Substitutions in a nanobody against Mce3R

A lysine on the transcriptional repressor Mce3R meets all three binding loops, CDR1 to CDR3, of the starting nanobody. Every structure and binding effect here is computed, and none is measured.

Target sequence: MHKKVDTKVEEKRVRSKSEEKRSQIIDAAGALFITDGFEKVSMEQIAKSAGVSKQTVYSHFGNKQLLFTAAIDCKCEEYDLAPNKIKQPMGCEEYLSLFSQQLSSLLISEDAIGMFRACISGAGQSEVSKLFWEAGPGKIRRQLRVYLEEQSKLGILCIENIDTAAAQLMSMIVCETQFQSLIGLPQSKSTEELKQYATQCAQLFYKAYRC

Starting nanobody: EVQLVESGGGLVQPGGSLRLSCAASGRISDFDAMAWYRQAPGKGRELVAGIFGEEIPNYADSVKGRFTISRDNAKNTLYLQMNSLRPEDTAVYYCAAAVYFSAIYWLRFEKRYDYWGQGTLVTVSS

Predicted structure:
Amino acid sequence: MHKKVDTKVEEKRVRSKSEEKRSQIIDAAGALFITDGFEKVSMEQIAKSAGVSKQTVYSHFGNKQLLFTAAIDCKCEEYDLAPNKIKQPMGCEEYLSLFSQQLSSLLISEDAIGMFRACISGAGQSEVSKLFWEAGPGKIRRQLRVYLEEQSKLGILCIENIDTAAAQLMSMIVCETQFQSLIGLPQSKSTEELKQYATQCAQLFYKAYRC
Amino acid sequence: EVQLVESGGGLVQPGGSLRLSCAASGRISDFDAMAWYRQAPGKGRELVAGIFGEEIPNYADSVKGRFTISRDNAKNTLYLQMNSLRPEDTAVYYCAAAVYFSAIYWLRFEKRYDYWGQGTLVTVSS
């Protein structure tokens, strides 16, 4: 009997016309930000690429900074990292394993690598790096920190410094493969090998922090 | 459970200033988003200003340039500095927060906020 247990439920929903326009604008913006950089991209360019008016882009997102933030957040949301995306009860070790696998997949994705490169290239012109951090890595770390604190309050984990623990798990998942990808080398691990590595990181973390 | 308590409302003359505070019982640094909403008599509740993450603000067009949203993690408090107040700013002002929030819904989805304060009345009148 083949039973699919999937804590990340993919639901097909009929999109409203507004949701379709937002998706078109986000996709166009994301591609342009990666290719041309935050500073060079205009709302007019995004509108042309998305096939909508400039007024429509402003109506949905307000300004370029908010649109950039939304594009990063939308990409990260595809990976369902937040605990509130899980509809069924899940044990601590199982959640940490799923989180680690999904984060590993996000970090090596073409769009994430493109965005990391754009931020590195623009370092010192730091508006884009701050926006990227707040919508991506910073948000993910904040959500993990909240989860770890809850598990500590429940007596499942025994963590002296929650911020340090969150950083430790995320740093282990950021492995040689992402660095190789960032500098243009071929990935040394398959997708399955990366998922296995992420699971091992979660297991090590759980053993170290379980009460 | 997070509780939000607003303060700083009151009566002020047109052109005056007020600073609203929202004290939280939980760590505000754990929220993806916090916001100020307002509801004028006979009208629906509308976004005034919000913060995504630590420092990404968003303002309604009607208050841009006059109002400033800010947060102070050390005091665990969200602020709304309201300058150049007008009679149309008269409303009950509410603090809202969400632990999990998608930035793409910021302006349009008050239903995404999990926690709300009781409100504080601001009256701008001659």

Numbering is sequential along each chain, with no antibody scheme, making that lysine target K139. Substituted residues belong to the binder, and the partners they touch belong to the target.

Problem: In CDR3, A103 bonds through its backbone to target D73, I104 rests against I26 and A70, and R108 has no steady partner. If A103G/I104S/R108S were made, would binding suffer?

Solution: Yes, predicted binding suffers greatly, and no reliable pose emerges. Lost nonpolar packing may be responsible, but no substitution is isolated.

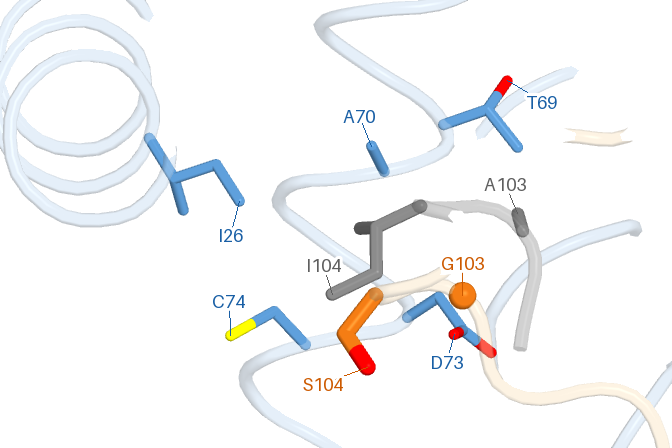
A103G/I104S laid onto the earlier pose, with old side chains gray, new ones orange, and target residues including I26, A70 and D73 blue. The close-ups each come from a single predicted structure, whose polar contacts are dashed; only those that persist from model to model count as bonds in the text.

Problem: E55 in CDR2 forms a salt bridge with target K130. What happens if we go with E55S?

Solution: Predicted binding improves, and E55S is carried forward. Serine hydrogen-bonds to both K130 and E134, so a neutral hydroxyl may suit this mixed-charge patch.

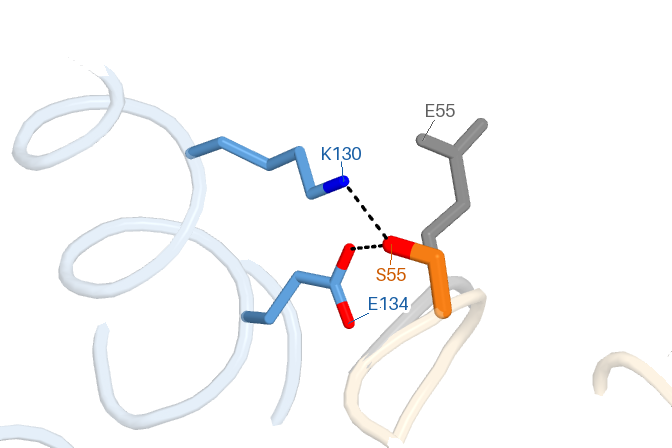
E55S beside target K130 and E134.

Problem: I56 in CDR2 lies against target T69, L131 and E134. Does I56L favour or disfavour binding?

Solution: It strongly disfavours predicted binding. Leucine contacts Q65, L66 and T69, while neighbouring hydrogen bonds to K130 and E134 disappear. Branching near the backbone may help shape this loop.

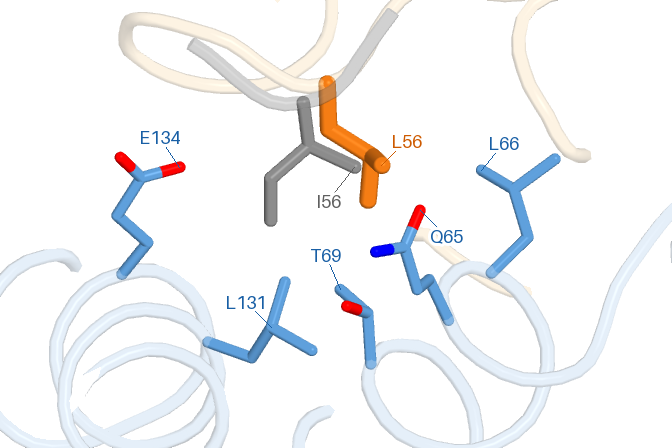
I56L among target Q65, L66, T69, L131 and E134.

Problem: In CDR2, F52 contacts target T69 and A135 and P57 grazes L66, while F109 in CDR3 has no steady partner. Would F52I/P57T/F109D hurt binding?

Solution: No, modelled binding improves greatly, and all three are kept. The pose shifts: I52 makes only light contact, the T57 backbone bonds to target N63, and the binder's A103 backbone reaches R22. D109 stays unengaged. Less bulk at 52 may permit this reseating, though the credit cannot be divided.

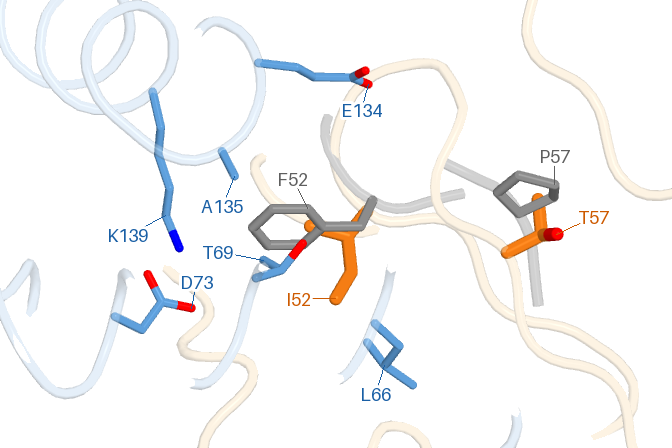
F52I/P57T near target L66, T69 and A135.

Problem: Y100 in CDR3 leans on target P83 and Q143. What happens with Y100W?

Solution: Computed binding weakens, so tyrosine stays. Tryptophan keeps both partners and adds A82 and K139, so the contacts do not explain the loss.

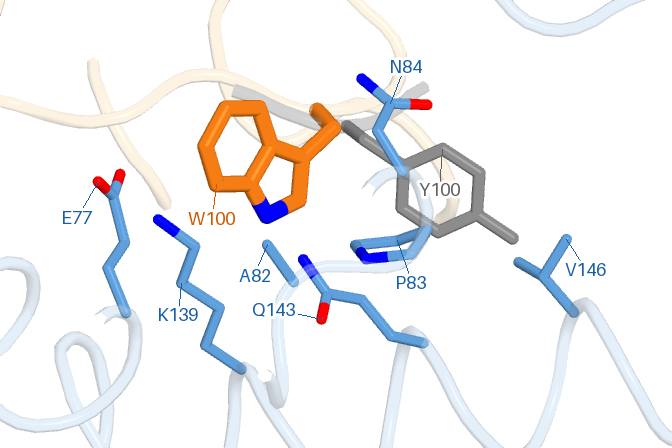
Y100W near target A82, P83, K139 and Q143.

Problem: I56 now touches target Q65, L66, T69 and L131. Comment on whether I56V favours or disfavours binding.

Solution: It favours predicted binding and joins the best design so far. Valine keeps only Q65 and L66. Unlike leucine, it retains isoleucine's beta branching, and its smaller size may fit more easily.

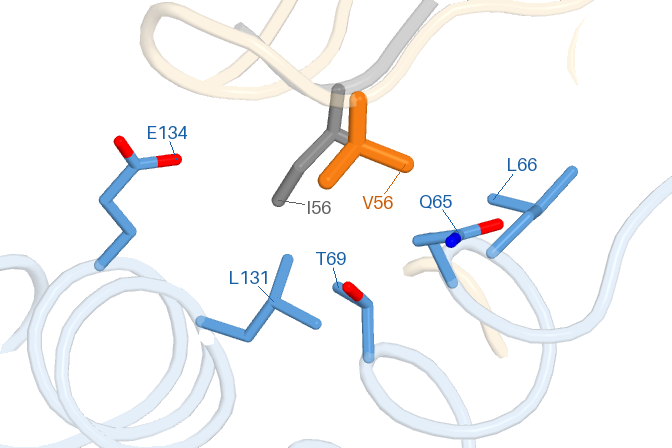
I56V near target Q65, L66, T69 and L131.

Problem: In CDR3, the A103 and Y105 backbones bond to target R22, A103 also contacts T69, A70 and D73, and W106 covers R22 and H60. Would binding suffer with A103S/Y105S/W106S?

Solution: Yes, severely in the prediction, which finds no trustworthy pose. A hydroxyl may fit poorly in alanine's place, though the other substitutions could contribute.

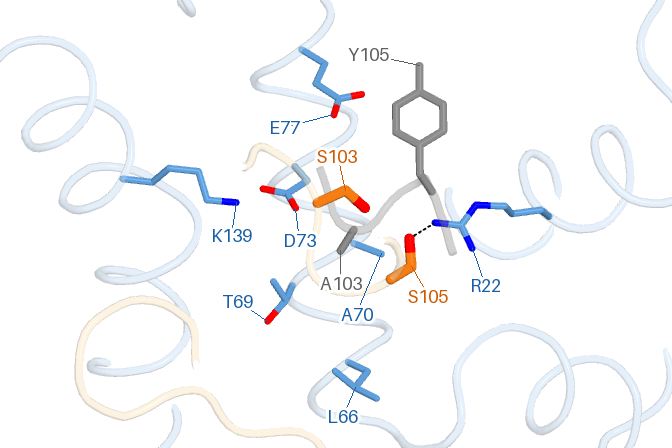
A103S/Y105S with target R22, T69, A70 and D73.

Problem: I52 brushes target L66 and T69. In CDR3, S102 contacts D73 and hydrogen-bonds to E77, and R112 lacks a steady partner. What does I52F/S102K/R112K do?

Solution: Predicted binding gets much weaker. F52 meets T69, A135 and K139, while K102 pairs with E10 but approaches the like-charged K85. The pose shifts and the T57 bond to N63 and A103 bond to R22 are lost, perhaps through added bulk.

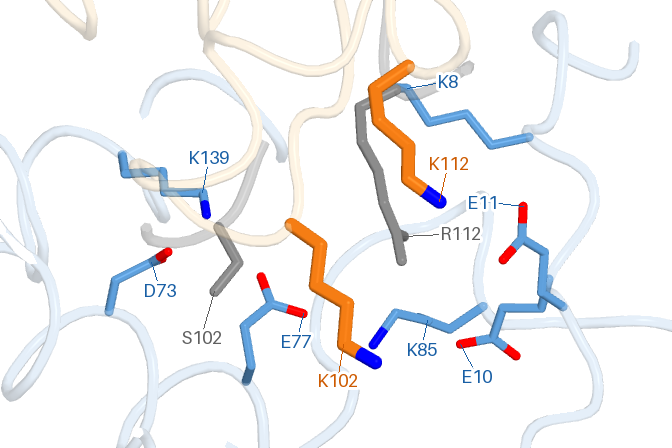
S102K/R112K with target E10, D73, E77 and K85.

Problem: S55 hydrogen-bonds to target E134, I104 nestles among I26, D73, C74 and E77, and R112 is unengaged. Does S55G/I104R/R112K favour or disfavour binding?

Solution: It heavily disfavours modelled binding. G55 has no lasting contact, and R104 forms a salt bridge with E77 but leaves I26 and D73. The new charge pair probably cannot repay the combined losses.

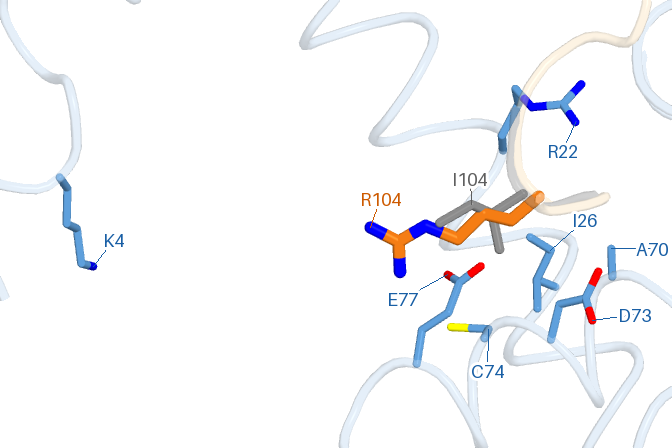
I104R near target I26, D73, C74 and E77.

Problem: Y105 bonds to target R22 through its backbone. If Y105Q were made, would binding suffer?

Solution: Yes, it is predicted to suffer. The backbone bond survives and nearby contacts are both gained and lost, leaving no clear cause.

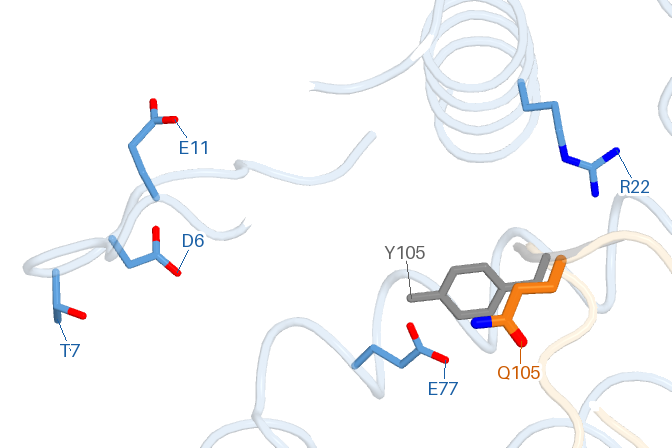
Y105Q near target R22 and E77.

Problem: I52 only skims target L66 and T69. What happens if we go with I52W?

Solution: Computed binding falls sharply. Tryptophan reaches T69, D73, E134, A135 and K139, but backbone bonds from T57 to N63 and F101 to K139 vanish. As with phenylalanine, a ring here may prop the binder out of its better seating.

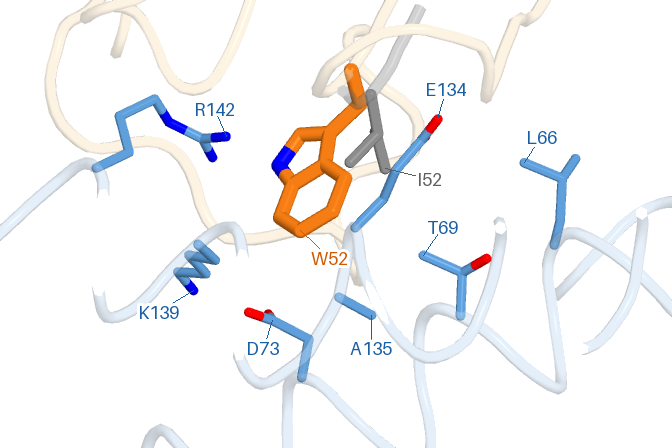
I52W among target T69, D73, E134, A135 and K139.

Problem: F31 in CDR1 grazes target R142, S55 bonds to E134, and W106 lies on R22 and H60. Comment on whether F31L/S55E/W106S favours or disfavours binding.

Solution: It does neither in the prediction and is not kept. L31 still grazes R142, E55 pairs with K130 but nears the acidic E134, and S106 hardly reaches R22. The contacts do not explain why reversing E55S and removing tryptophan cost so little here.

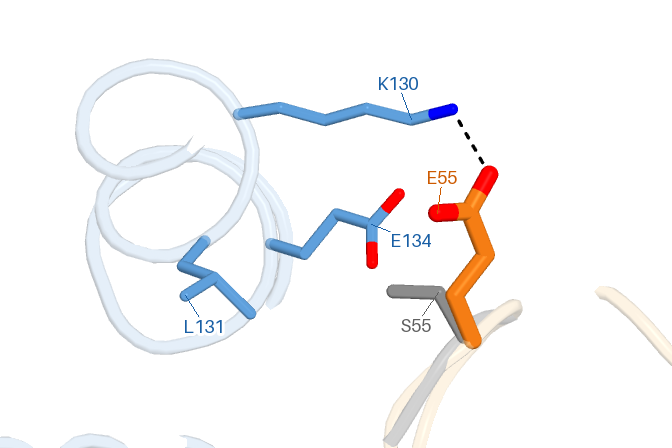
S55E beside target K130, L131 and E134.

Problem: W106 rests on target R22 and H60. Would W106Q alone hurt binding?

Solution: Yes, predicted binding weakens. Glutamine keeps R22 but loses H60. Since serine is tolerated in the previous step's combination, lost ring packing is an incomplete explanation.

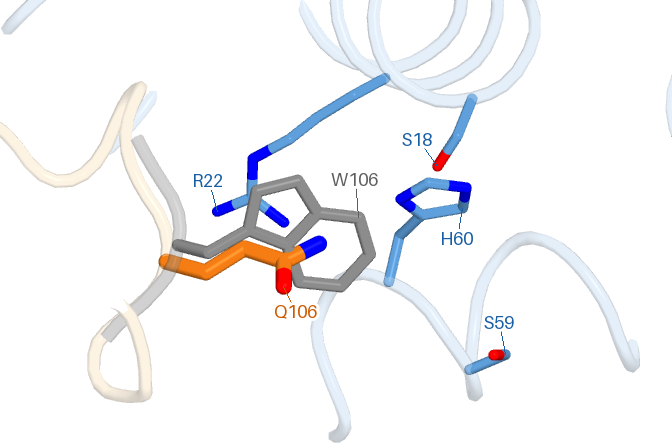
W106Q near target R22 and H60.

Problem: D32 in CDR1 forms salt bridges with target K139 and R142 and a hydrogen bond with Q143. What happens with D32K?

Solution: Modelled binding gets far weaker, with no dependable pose. Lysine probably turns attraction to this basic patch into repulsion.

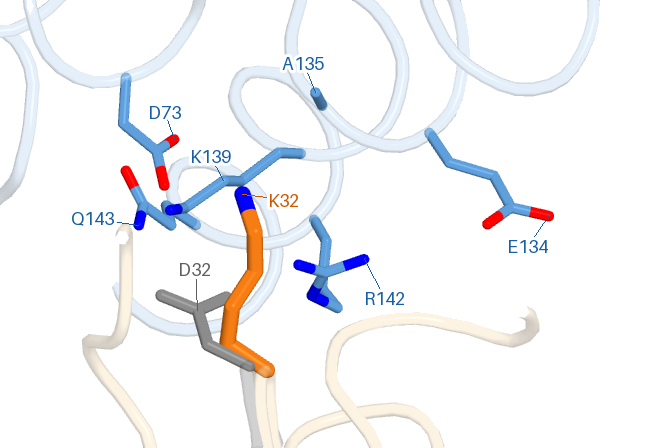
D32K laid onto the earlier pose near target K139, R142 and Q143.

Problem: S29 in CDR1 lightly touches target R142. Does S29D favour or disfavour binding?

Solution: Predicted binding is roughly unchanged, and serine stays. Aspartate gains a salt bridge and backbone bond to R145, perhaps offset by the cost of shedding water.

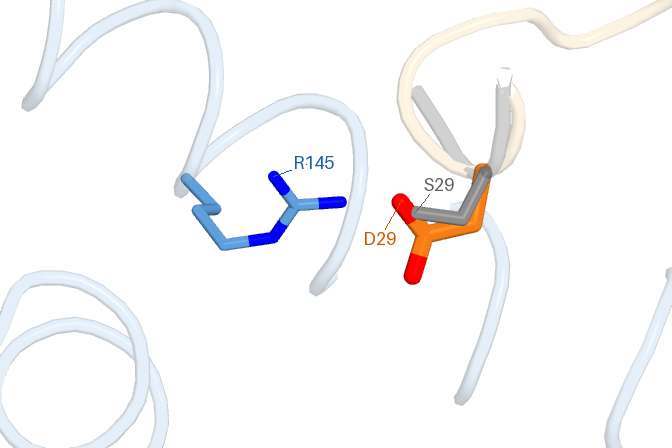
S29D beside target R145.

Problem: S102 fits against target D73 and E77, hydrogen-bonding to the latter. If S102N were made, would binding suffer?

Solution: Yes, it is expected to suffer. Asparagine keeps the bond but no longer packs against E77, and binder Y100 loses N84. Space here may be tight.

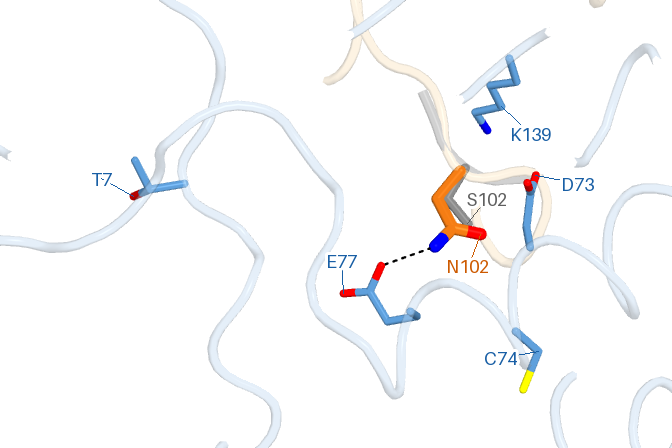
S102N near target D73 and E77.

Problem: D32 engages target K139, R142 and Q143, I52 brushes L66 and T69, and W106 contacts R22 and H60. What happens with D32H/I52K/W106L?

Solution: Predicted binding drops steeply, and no convincing pose remains. Losing the acid at 32 is a plausible cause, given D32K, but this step does not isolate it.

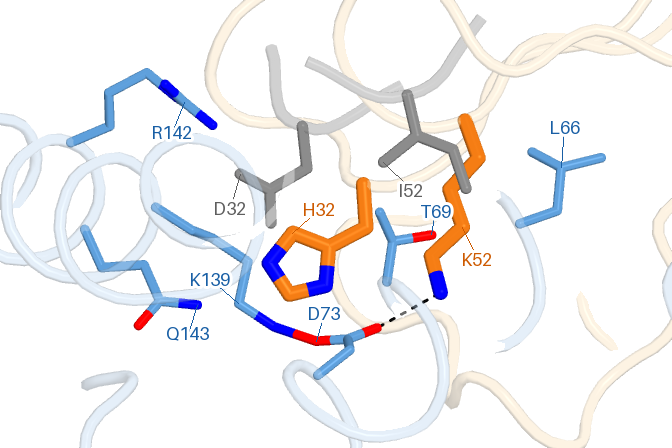
D32H/I52K with target L66, T69, K139 and R142.

The best design overall carries F52I/E55S/I56V/P57T/F109D. It is predicted to bind far better than the start, with a confidently modelled interface.

Final nanobody: EVQLVESGGGLVQPGGSLRLSCAASGRISDFDAMAWYRQAPGKGRELVAGIIGESVTNYADSVKGRFTISRDNAKNTLYLQMNSLRPEDTAVYYCAAAVYFSAIYWLRDEKRYDYWGQGTLVTVSS

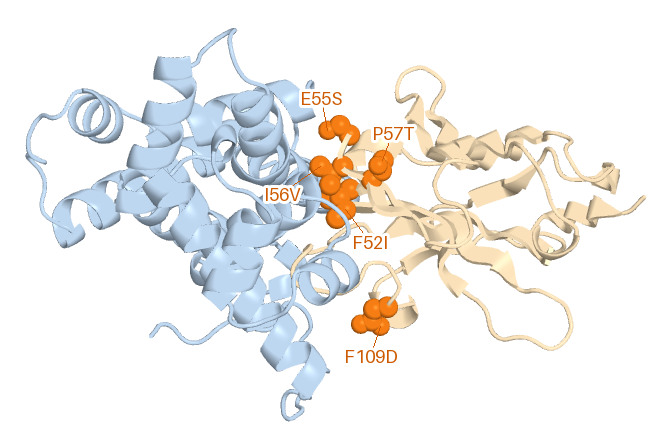
The final complex, with target pale blue, binder pale orange, and side chains that differ from the start as orange spheres.

Against this target, the predictions favour an acid at binder position 32, facing target K139 and R142. In CDR2 they favour compact side chains: serine at 55, valine at 56, and isoleucine at 52 alongside T57, whose backbone reaches target N63. In CDR3 they favour small residues at 102 and probably 103, tyrosines at 100 and 105, and apparently a nonpolar side chain at 104 against target I26, while the backbone of 103 to 105 holds target R22. Support for tryptophan at 106 is mixed.

They disfavour a positive charge at binder position 32, aromatic rings at 52, leucine at 56 and extra bulk at 100 or 102. Added contacts and salt bridges are a poor guide on their own, especially when backbone hydrogen bonds are lost in exchange.